# Reshaping a minibinder against a DUF35 protein

The surface covered by this binder combined two helical stretches with the loops beside them. It offered exposed leucines and a phenylalanine, a helix carrying both an arginine and a glutamate, and a loop rich in acidic side chains. It belonged to a DUF35 domain-containing protein from Chloroflexota, and the sequence used here may represent just one domain of it.

Target sequence: MNKHLLADLDPYTAAPETDTLGFTPLAVGWLTRQRPIATGKVPANFVAHLLAFCEVGNVVFPWPRPQPCPFCGALPPSEVDGRAYTPGLGEIRVIGEEEIYAAPSLIYHYVVAHNYQPPAEFVTAVLHGPQPGTAEYNALVRSLR

Starting minibinder, 63 residues long: MMLTFNFTFDGKRYRLDIFREDDFIFARLFRVDSRGKRYLVLLIVFRPDGSFKVYRFRVRGLD

Here is the predicted structure of the unmutated complex.
């Protein structure tokens, strides 16, 4: 399993959805020290929306054990704006018009702590796609598993 | 409860699933290749207010 070798917008071929539905989400935010990190500014409203996807209760595929940040080693204390957040808890799914994006929940930490700039199409899907915690988003995620 | 329809149209095999999830109705259309593998090509979400949203996902690996 080579999740740590995924460049942004690579097909995430190991995704559980590939076996059940025959589609492959695109990887976003699977950062390693072995590759340059895209850095830059992001809209402030993107950061708030991204946190909502990464909140503990909204993580779609929790991992058995939370993973630390590969750059700083931190599992920081996990309340941001009243929301419970654990950086390496698992994977999120962001639903765009033509793609589904798969990211580690670490992606929020990468954005705020390491100036990571995700691809523009991911930013658009976070801002304008179905939002976590809504009944429609929850039903969509269940329909795609 | 899921309704499933398997059919051929214009020489291509399809599977259509229709089912309810919470207050939503979903329609999933798959292409089915010669080896029987399913590829999700269309997802429709029907909302309780009568509106709907269509997702046309990009498919990879379909022969």
């Amino acid at each position: 399993m080579n999740k740590h070798l995924l460049a942004d917008l690579d097909p995430y071929t190991a995704a559980p959805e590939t076996d059940t539905l025959g589609f492959t989400p695109l990887a976003v935010g699977w950062l390693t020290r072995q590759r340059p990190i895209a850095t830059g500014k992001v809209p402030a409203n993107f950061v708030a929306h991204l946190l909502a996807f990464c909140e503990v209760g909204n993580v779609v595929f929790p991992w058995p054990r939370p993973q630390p940040c590969p750059f700083c080693g931190a599992l920081p204390p996990s309340e941001v704006d009243g929301r419970a957040y654990t950086p390496g808890l698992g994977e999120i799914r962001v639903i765009g018009e033509e793609e589904i994006y798969a990211a580690p929940s670490l992606i929020y930490h990468y954005v705020v702590a390491h100036n990571y700039q995700p691809p523009a199409e991911f930013v658009t899907a976070v801002l304008h796609g179905p939002q976590p915690g809504t009944a429609e988003y929850n039903a969509l995620v269940r329909s795609l598993r | 409860m899921m309704l499933t329809f398997n059919f051929t149209f214009d020489g291509k095999r399809y599977r259509l699933d229709i089912f309810r999830e919470d207050d939503f109705i979903f329609a999933r259309l798959f292409r089915v290749d010669s080896r029987g593998k399913r590829y999700l090509v269309l997802l429709i979400v029907f909302r309780p207010d009568g509106s709907f949203k269509v997702y046309r996902f990009r498919v990879r690996g379909l022969d």

The binder laid a sheet of strands across this surface. Its second and third strands faced the target helix running from Ala135 to Leu144. Its fourth strand touched that helix too, and paired with the backbone of the target's Leu21, while its fifth strand and the following loop reached the target's Ile95 to Ile100.

Every structure, and every verdict on whether binding rose, fell or held steady, came from computation rather than measurement. Each mutant was built from, and compared with, the best design at that point, which we will call the parent sequence. All substitutions were in the binder.

## Phe26Met, Tyr39Phe and Phe57Pro

The first mutant carried methionine in place of Phe26, phenylalanine in place of Tyr39 and proline in place of Phe57. It was predicted to bind more tightly and became the parent sequence.

Met26, on the third strand, kept contact with the target's Ala139 but gave up Leu140 and Ser143. Phe39, on the fourth, settled against the target's Gly22, which tyrosine had only grazed. In the loop, Pro57 lay against the target's Phe23 instead of Glu98 to Ile100. The neighbouring Arg58 moved its backbone hydrogen bond from the target's Glu98 to Thr24, and the loop's original salt bridges were lost. The binder's Leu40 also gained packing against the target's Leu21. Proline may have redirected the loop, but no single substitution could be credited.

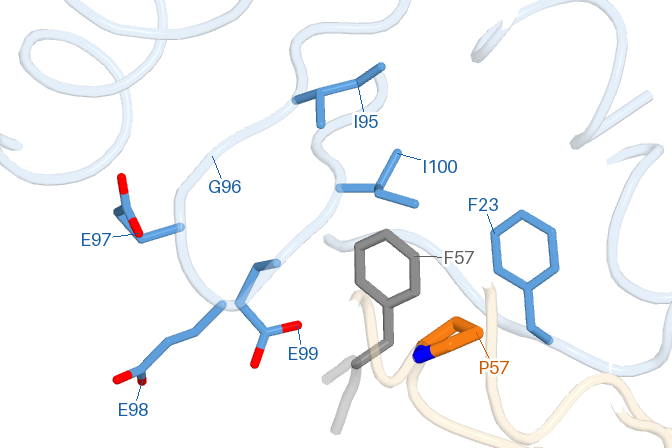
Proline (orange) in place of Phe57 (gray), with the target's Phe23 and Ile95 to Ile100 in blue. Throughout, dashed lines are the polar contacts of just the one model drawn; the text goes by what most predictions agree on, which may be fewer bonds.

## Phe39Val

With valine in place of Phe39, the mutant was far inferior by the score. Both side chains rested on the target's Gly22, so the contacts did not explain the drop. Perhaps a flat ring covered the exposed backbone of a glycine better than a short, branched group could.

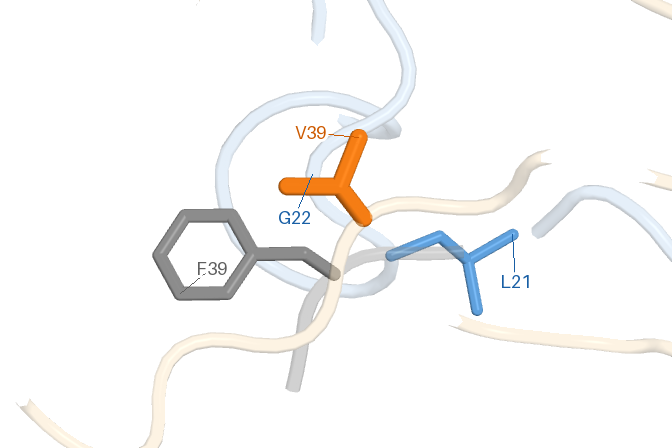
Valine in place of Phe39, beside the target's Leu21 and Gly22.

## Leu40Phe and Arg56Pro

Next came phenylalanine in place of Leu40 and proline in place of Arg56, a mutant far less likely to bind, by the model. Leu40 had made a backbone hydrogen bond with the target's Leu21 and nestled against both Leu21 and Phe23, whereas the binder's loop residue Arg56 had only brushed the target's Glu98. The mutant could not be placed reliably on the target. The ring might have been too bulky, or the proline might have distorted the backbone.

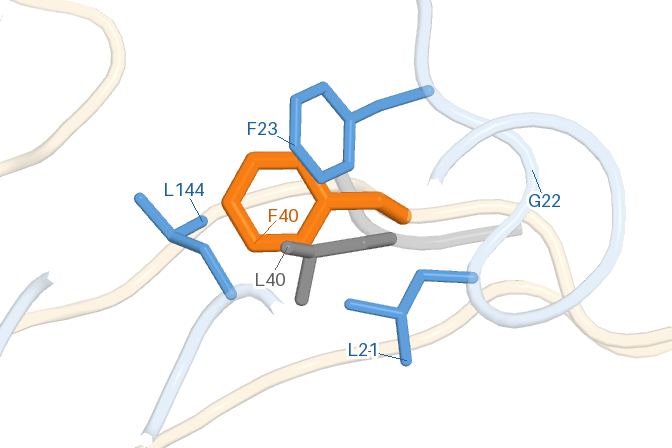
Phenylalanine in place of Leu40, overlaid on the parent's pose near the target's Leu21, Gly22, Phe23 and Leu144.

## Arg28Asn, Phe30Tyr and Arg58Glu

This mutant had asparagine in place of Arg28, tyrosine in place of Phe30 and glutamate in place of Arg58. It was predicted to bind much more weakly.

On the third strand, the shorter Asn28 lost the hydrogen bond to the backbone of the target's Ser143, and Tyr30 left the target's Leu21. In the parent, Arg58 had formed a salt bridge with the target's Glu99; now negative charges faced each other there. Any of these changes could have contributed.

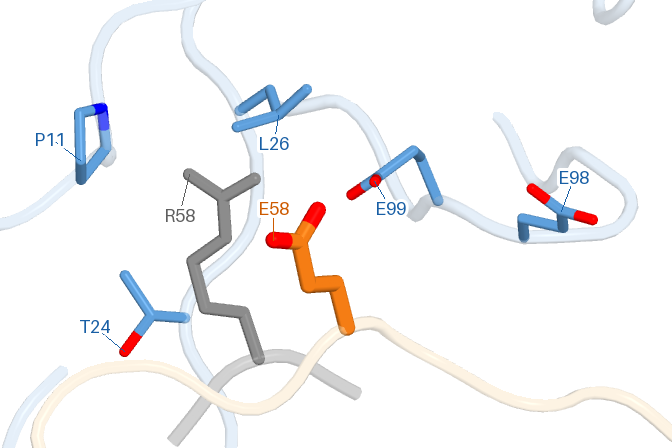
Glutamate in place of Arg58, with the target's Thr24, Glu98 and Glu99.

## Glu21Phe

Phenylalanine in place of Glu21 made the design far inferior by the score. From the second strand, the glutamate had lain against the target's Ala139 and formed a salt bridge with Arg142. The ring retained only Ala139. The binder's Asp22 also lost its bridge to that arginine, and its Phe19 and Arg28 let go of the target's Ser143. New contacts with the target's Leu140 and Glu136 apparently could not compensate.

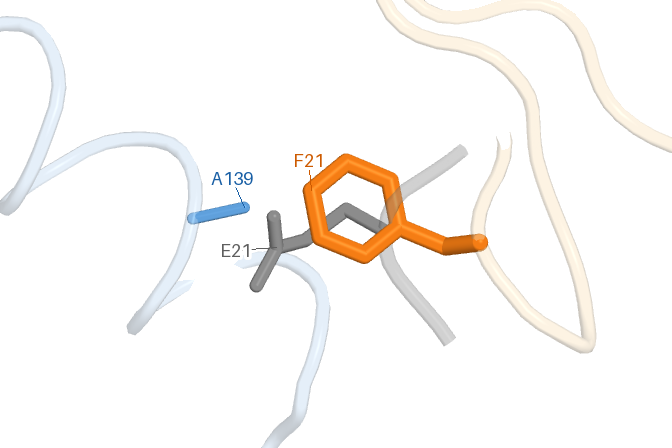
Phenylalanine in place of Glu21 beside the target's Ala139, with the parent overlaid on the mutant's pose.

## Phe39Leu and Pro57Ala

With leucine in place of Phe39 and alanine in place of Pro57, the model judged binding much less likely. The new residues still met the target's Gly22 and Phe23, respectively. However, the binder's Arg58 lost its backbone bond to the target's Thr24, and Leu43 parted from the target's Leu144. A more flexible loop, the missing ring at position 39, or both could have been responsible.

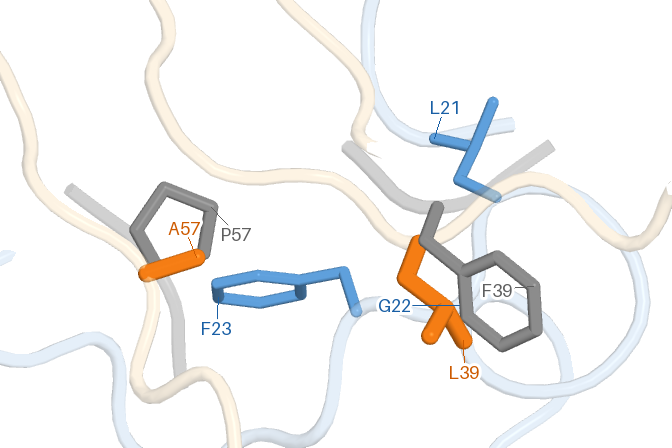
Leucine in place of Phe39 and alanine in place of Pro57, along the target's Leu21, Gly22 and Phe23.

## Glu21Trp

The mutant with tryptophan in place of Glu21 was predicted to bind far more weakly. Like glutamate, tryptophan touched the target's Ala139 and Arg142, but it had no charge to offer the arginine. The binder also lost the Asp22 salt bridge and the Arg58 backbone bond, although it added contacts elsewhere. Covering the target's Arg142 was seemingly no replacement for pairing with its charge.

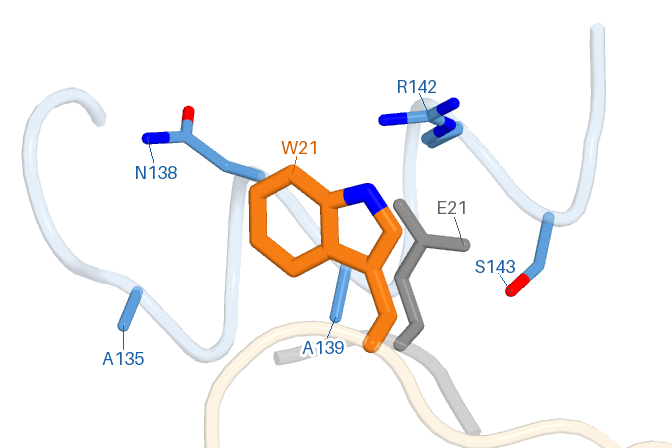
Tryptophan in place of Glu21, with the target's Ala139, Arg142 and Ser143.

## Phe19Lys, Glu21Arg and Tyr55Val

Here we had lysine in place of Phe19, arginine in place of Glu21 and valine in place of Tyr55. By the score, the result was greatly inferior.

No dependable bound arrangement emerged, so only the old contacts offered clues. Phe19 had leaned on the target's Ser143, and Tyr55, on the fifth strand, had spanned the target's Ile95 and Leu140. Removing those rings while bringing positive charge toward the target's Arg142 plausibly harmed both packing and charge pairing.

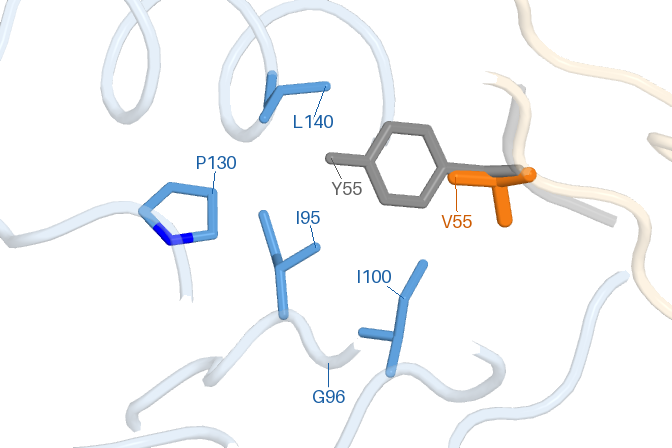
Valine in place of Tyr55, overlaid on the parent's pose near the target's Ile95, Pro130 and Leu140.

## Phe19Tyr, Leu40Val and Val59Tyr

Tyrosine in place of Phe19, valine in place of Leu40 and tyrosine in place of Val59 gave a mutant less likely to bind, by the model.

Tyr19 formed a hydrogen bond with the target's Ser143, and Tyr59, in the loop, made fuller contact with the target's Phe23 than valine had. Val40 touched the target's Leu21 and Leu144, but lost Phe23 and the backbone bond to Leu21. Those losses may have outweighed the gains, though the substitutions were not separated.

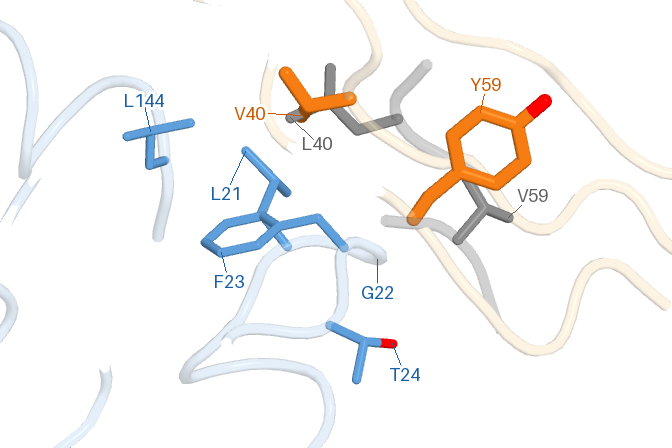
Valine in place of Leu40 and tyrosine in place of Val59, with the target's Leu21 to Thr24 and Leu144.

## Val45Ile

With isoleucine in place of Val45, the design was predicted to bind more tightly, and it became the parent sequence. On the fourth strand, valine had touched the target's Leu140; isoleucine kept that contact and reached Glu136 as well. Elsewhere, the binder's Lys37 gained a hydrogen bond to the backbone of the target's Thr18. The extra carbon probably filled space against the helix while preserving the branched shape that suits a strand.

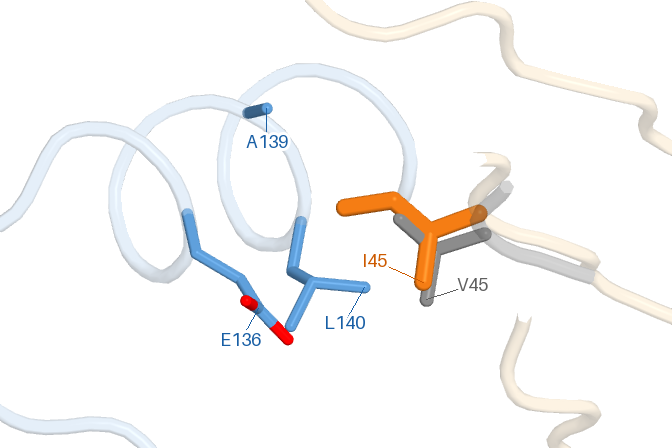
Isoleucine in place of Val45, facing the target's Glu136, Ala139 and Leu140.

## Asp22Ala and Arg38Lys

Alanine in place of Asp22, together with lysine in place of Arg38, was superior by the score, and both substitutions entered the parent sequence.

Ala22, in a loop, gave up the salt bridge with the target's Arg142. Lys38, on the fourth strand, lost arginine's hydrogen bond to the backbone of the target's Thr20 and merely skimmed that region. The only gain was between the binder's Leu43 and the target's Ser143. The contacts did not readily explain the improvement, but they suggested that the lost polar interactions were dispensable.

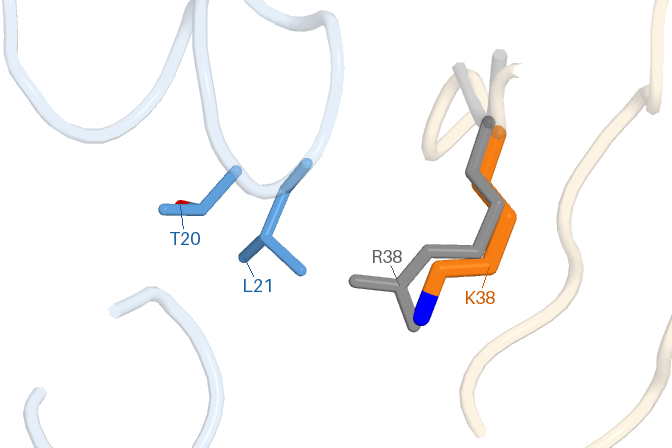
Lysine in place of Arg38, near the target's Thr20 and Leu21.

## Tyr55Arg

Arginine in place of Tyr55 left the design less likely to bind, by the model. It retained the target's Ile95 and hydrogen-bonded to the backbone of Gly96, but no longer reached Leu140. The binder's Leu40, Leu43 and Arg58 lost contacts too. An aromatic ring probably suited this hydrophobic patch better than a flexible, charged chain.

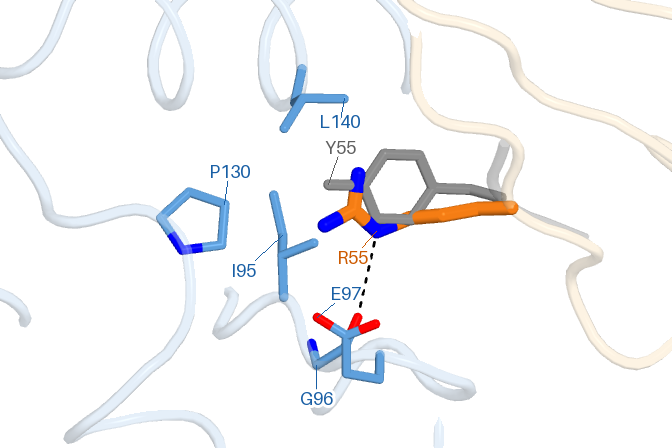
Arginine in place of Tyr55, with the target's Ile95, Gly96 and Leu140.

## Arg28Gly and Phe30Arg

The next mutant put glycine in place of Arg28 and arginine in place of Phe30, and was predicted to bind much more weakly. Gly28 lost the bond to the target's Ser143. Arg30 hydrogen-bonded to the backbone of the target's Leu21 instead of packing against that residue. Meanwhile, the binder's Leu40 shifted its backbone pairing from the target's Leu21 to Gly22, and Phe39 came off that glycine. The fourth strand appeared to have slipped, and a glycine at position 28 may also have loosened the sheet.

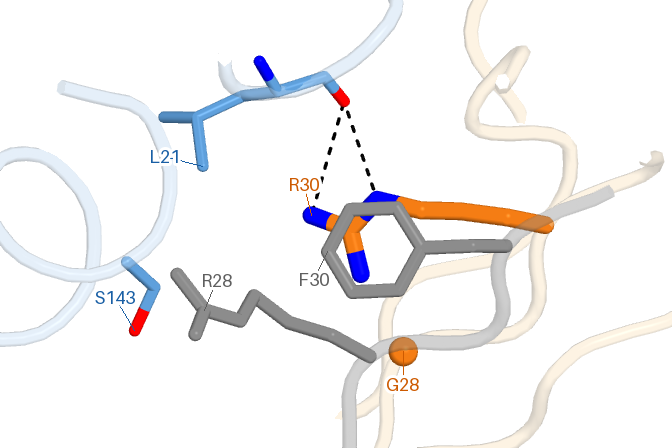
Arginine in place of Phe30 and glycine in place of Arg28, with the target's Leu21 and Ser143.

## Ala22Gly and Ile45Thr

Glycine in place of Ala22 and threonine in place of Ile45 proved far inferior by the score. Position 22 had no lasting target contact before or after. Thr45 hardly reached the target's Glu136 and Leu140, where isoleucine had fitted closely, and the binder's Arg58 lost its backbone bond. A smaller, polar side chain probably suited that spot poorly, although added loop flexibility from glycine could also have mattered.

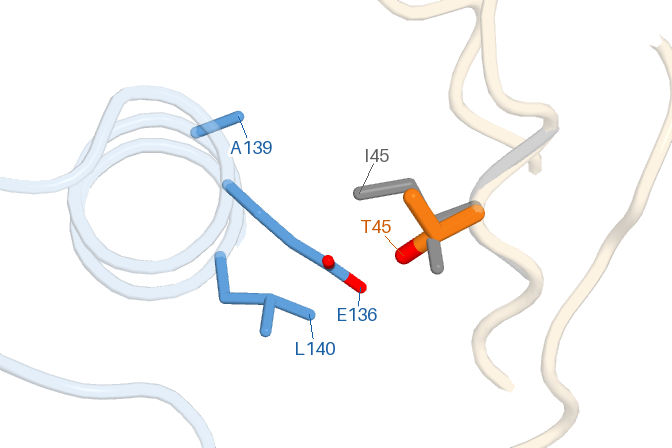
Threonine in place of Ile45, facing the target's Glu136, Ala139 and Leu140.

## Glu21Lys

With lysine in place of Glu21, binding was far less likely, by the model. Glutamate had paired with the target's Arg142, whereas this mutant found no trustworthy position on the target. Since nothing else was substituted, exchanging attraction for repulsion was the natural explanation.

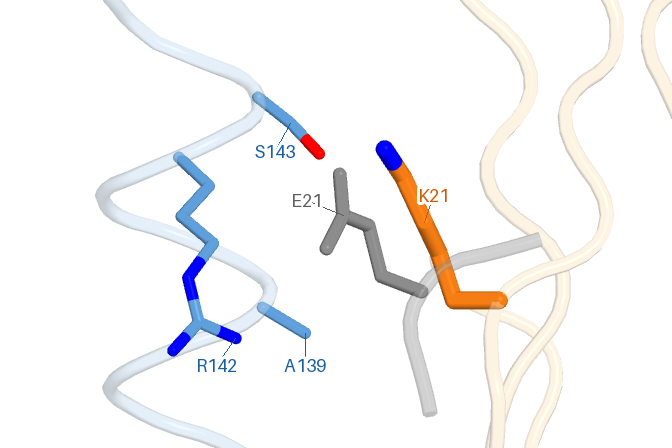
Lysine in place of Glu21, overlaid on the parent's pose beside the target's Ala139, Arg142 and Ser143.

## Glu21Asp

Aspartate in place of Glu21 produced a mutant predicted to bind far more weakly. It kept the contact with the target's Ala139 and even the salt bridge with Arg142, but no longer packed along that arginine. The binder's Leu43 also lost the target's Ser143, although Met26 and Arg28 gained packing. Charge alone seemed insufficient, and glutamate's extra length probably mattered too.

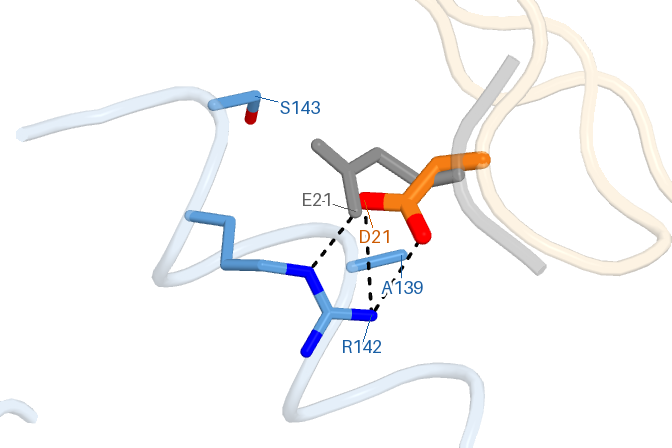
Aspartate in place of Glu21, beside the target's Ala139, Arg142 and Ser143.

## Asp33Asn

Asparagine in place of Asp33 was about equal by the score, and the parent sequence was retained. Neither residue, on the third strand, made sustained contact with the target, which probably explained why removing this charge mattered so little.

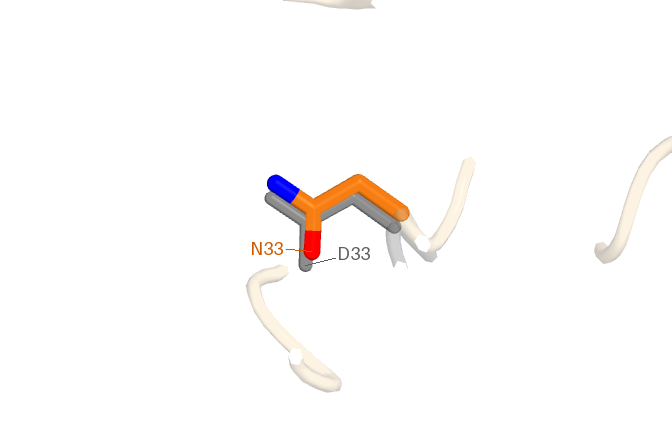
Asparagine in place of Asp33, with no target residue near enough to be shown.

## What the predictions favored

The best design overall carried Met26, Phe39 and Pro57 from the first mutant, followed by Ile45, then Ala22 and Lys38. It was predicted to bind far more tightly than the starting design, and its interface was modelled with confidence.

Final sequence: MMLTFNFTFDGKRYRLDIFREADFIMARLFRVDSRGKKFLVLLIIFRPDGSFKVYRPRVRGLD

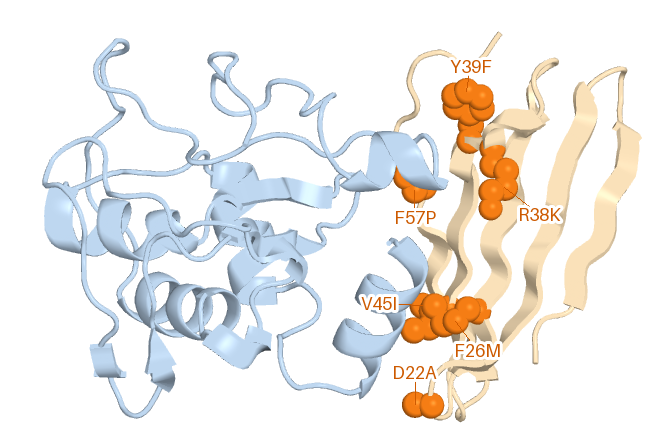
The final complex, with the target pale blue, the binder pale orange and the side chains that differ from the start as orange spheres.

So what did this target want from a binder? Along the target's Ala135 to Leu144 helix, the predictions favored glutamate at binder position 21, apparently for both its charge and its reach toward the target's Arg142. They favored isoleucine at binder position 45 and tyrosine at 55, both against the target's Leu140. The binder's Phe19, Phe24, Met26 and Leu43 extended that hydrophobic cover, with Arg28 and Arg47 adding polar contacts, though none of these was tested alone.

Around the target's Leu21 to Thr24, the favored arrangement combined packing with backbone pairing. The binder supplied phenylalanines at 30 and 39, leucine at 40 and proline at 57, with backbone hydrogen bonds from Leu40 and Arg58. Its Lys53 and Arg58 offered positive charge to the target's acidic loop. Of these positions, only 39 was examined in isolation.

The predictions argued against an aromatic, positive or shortened side chain at binder position 21, and against giving up the rings at 39 and 55. Combined substitutions also cautioned against a polar residue at 45, an acid at 58, and disturbing Leu40's backbone pairing. Added contacts often accompanied weaker predicted binding, so the favored designs seemed to be those in which side-chain shape, charge and backbone alignment agreed.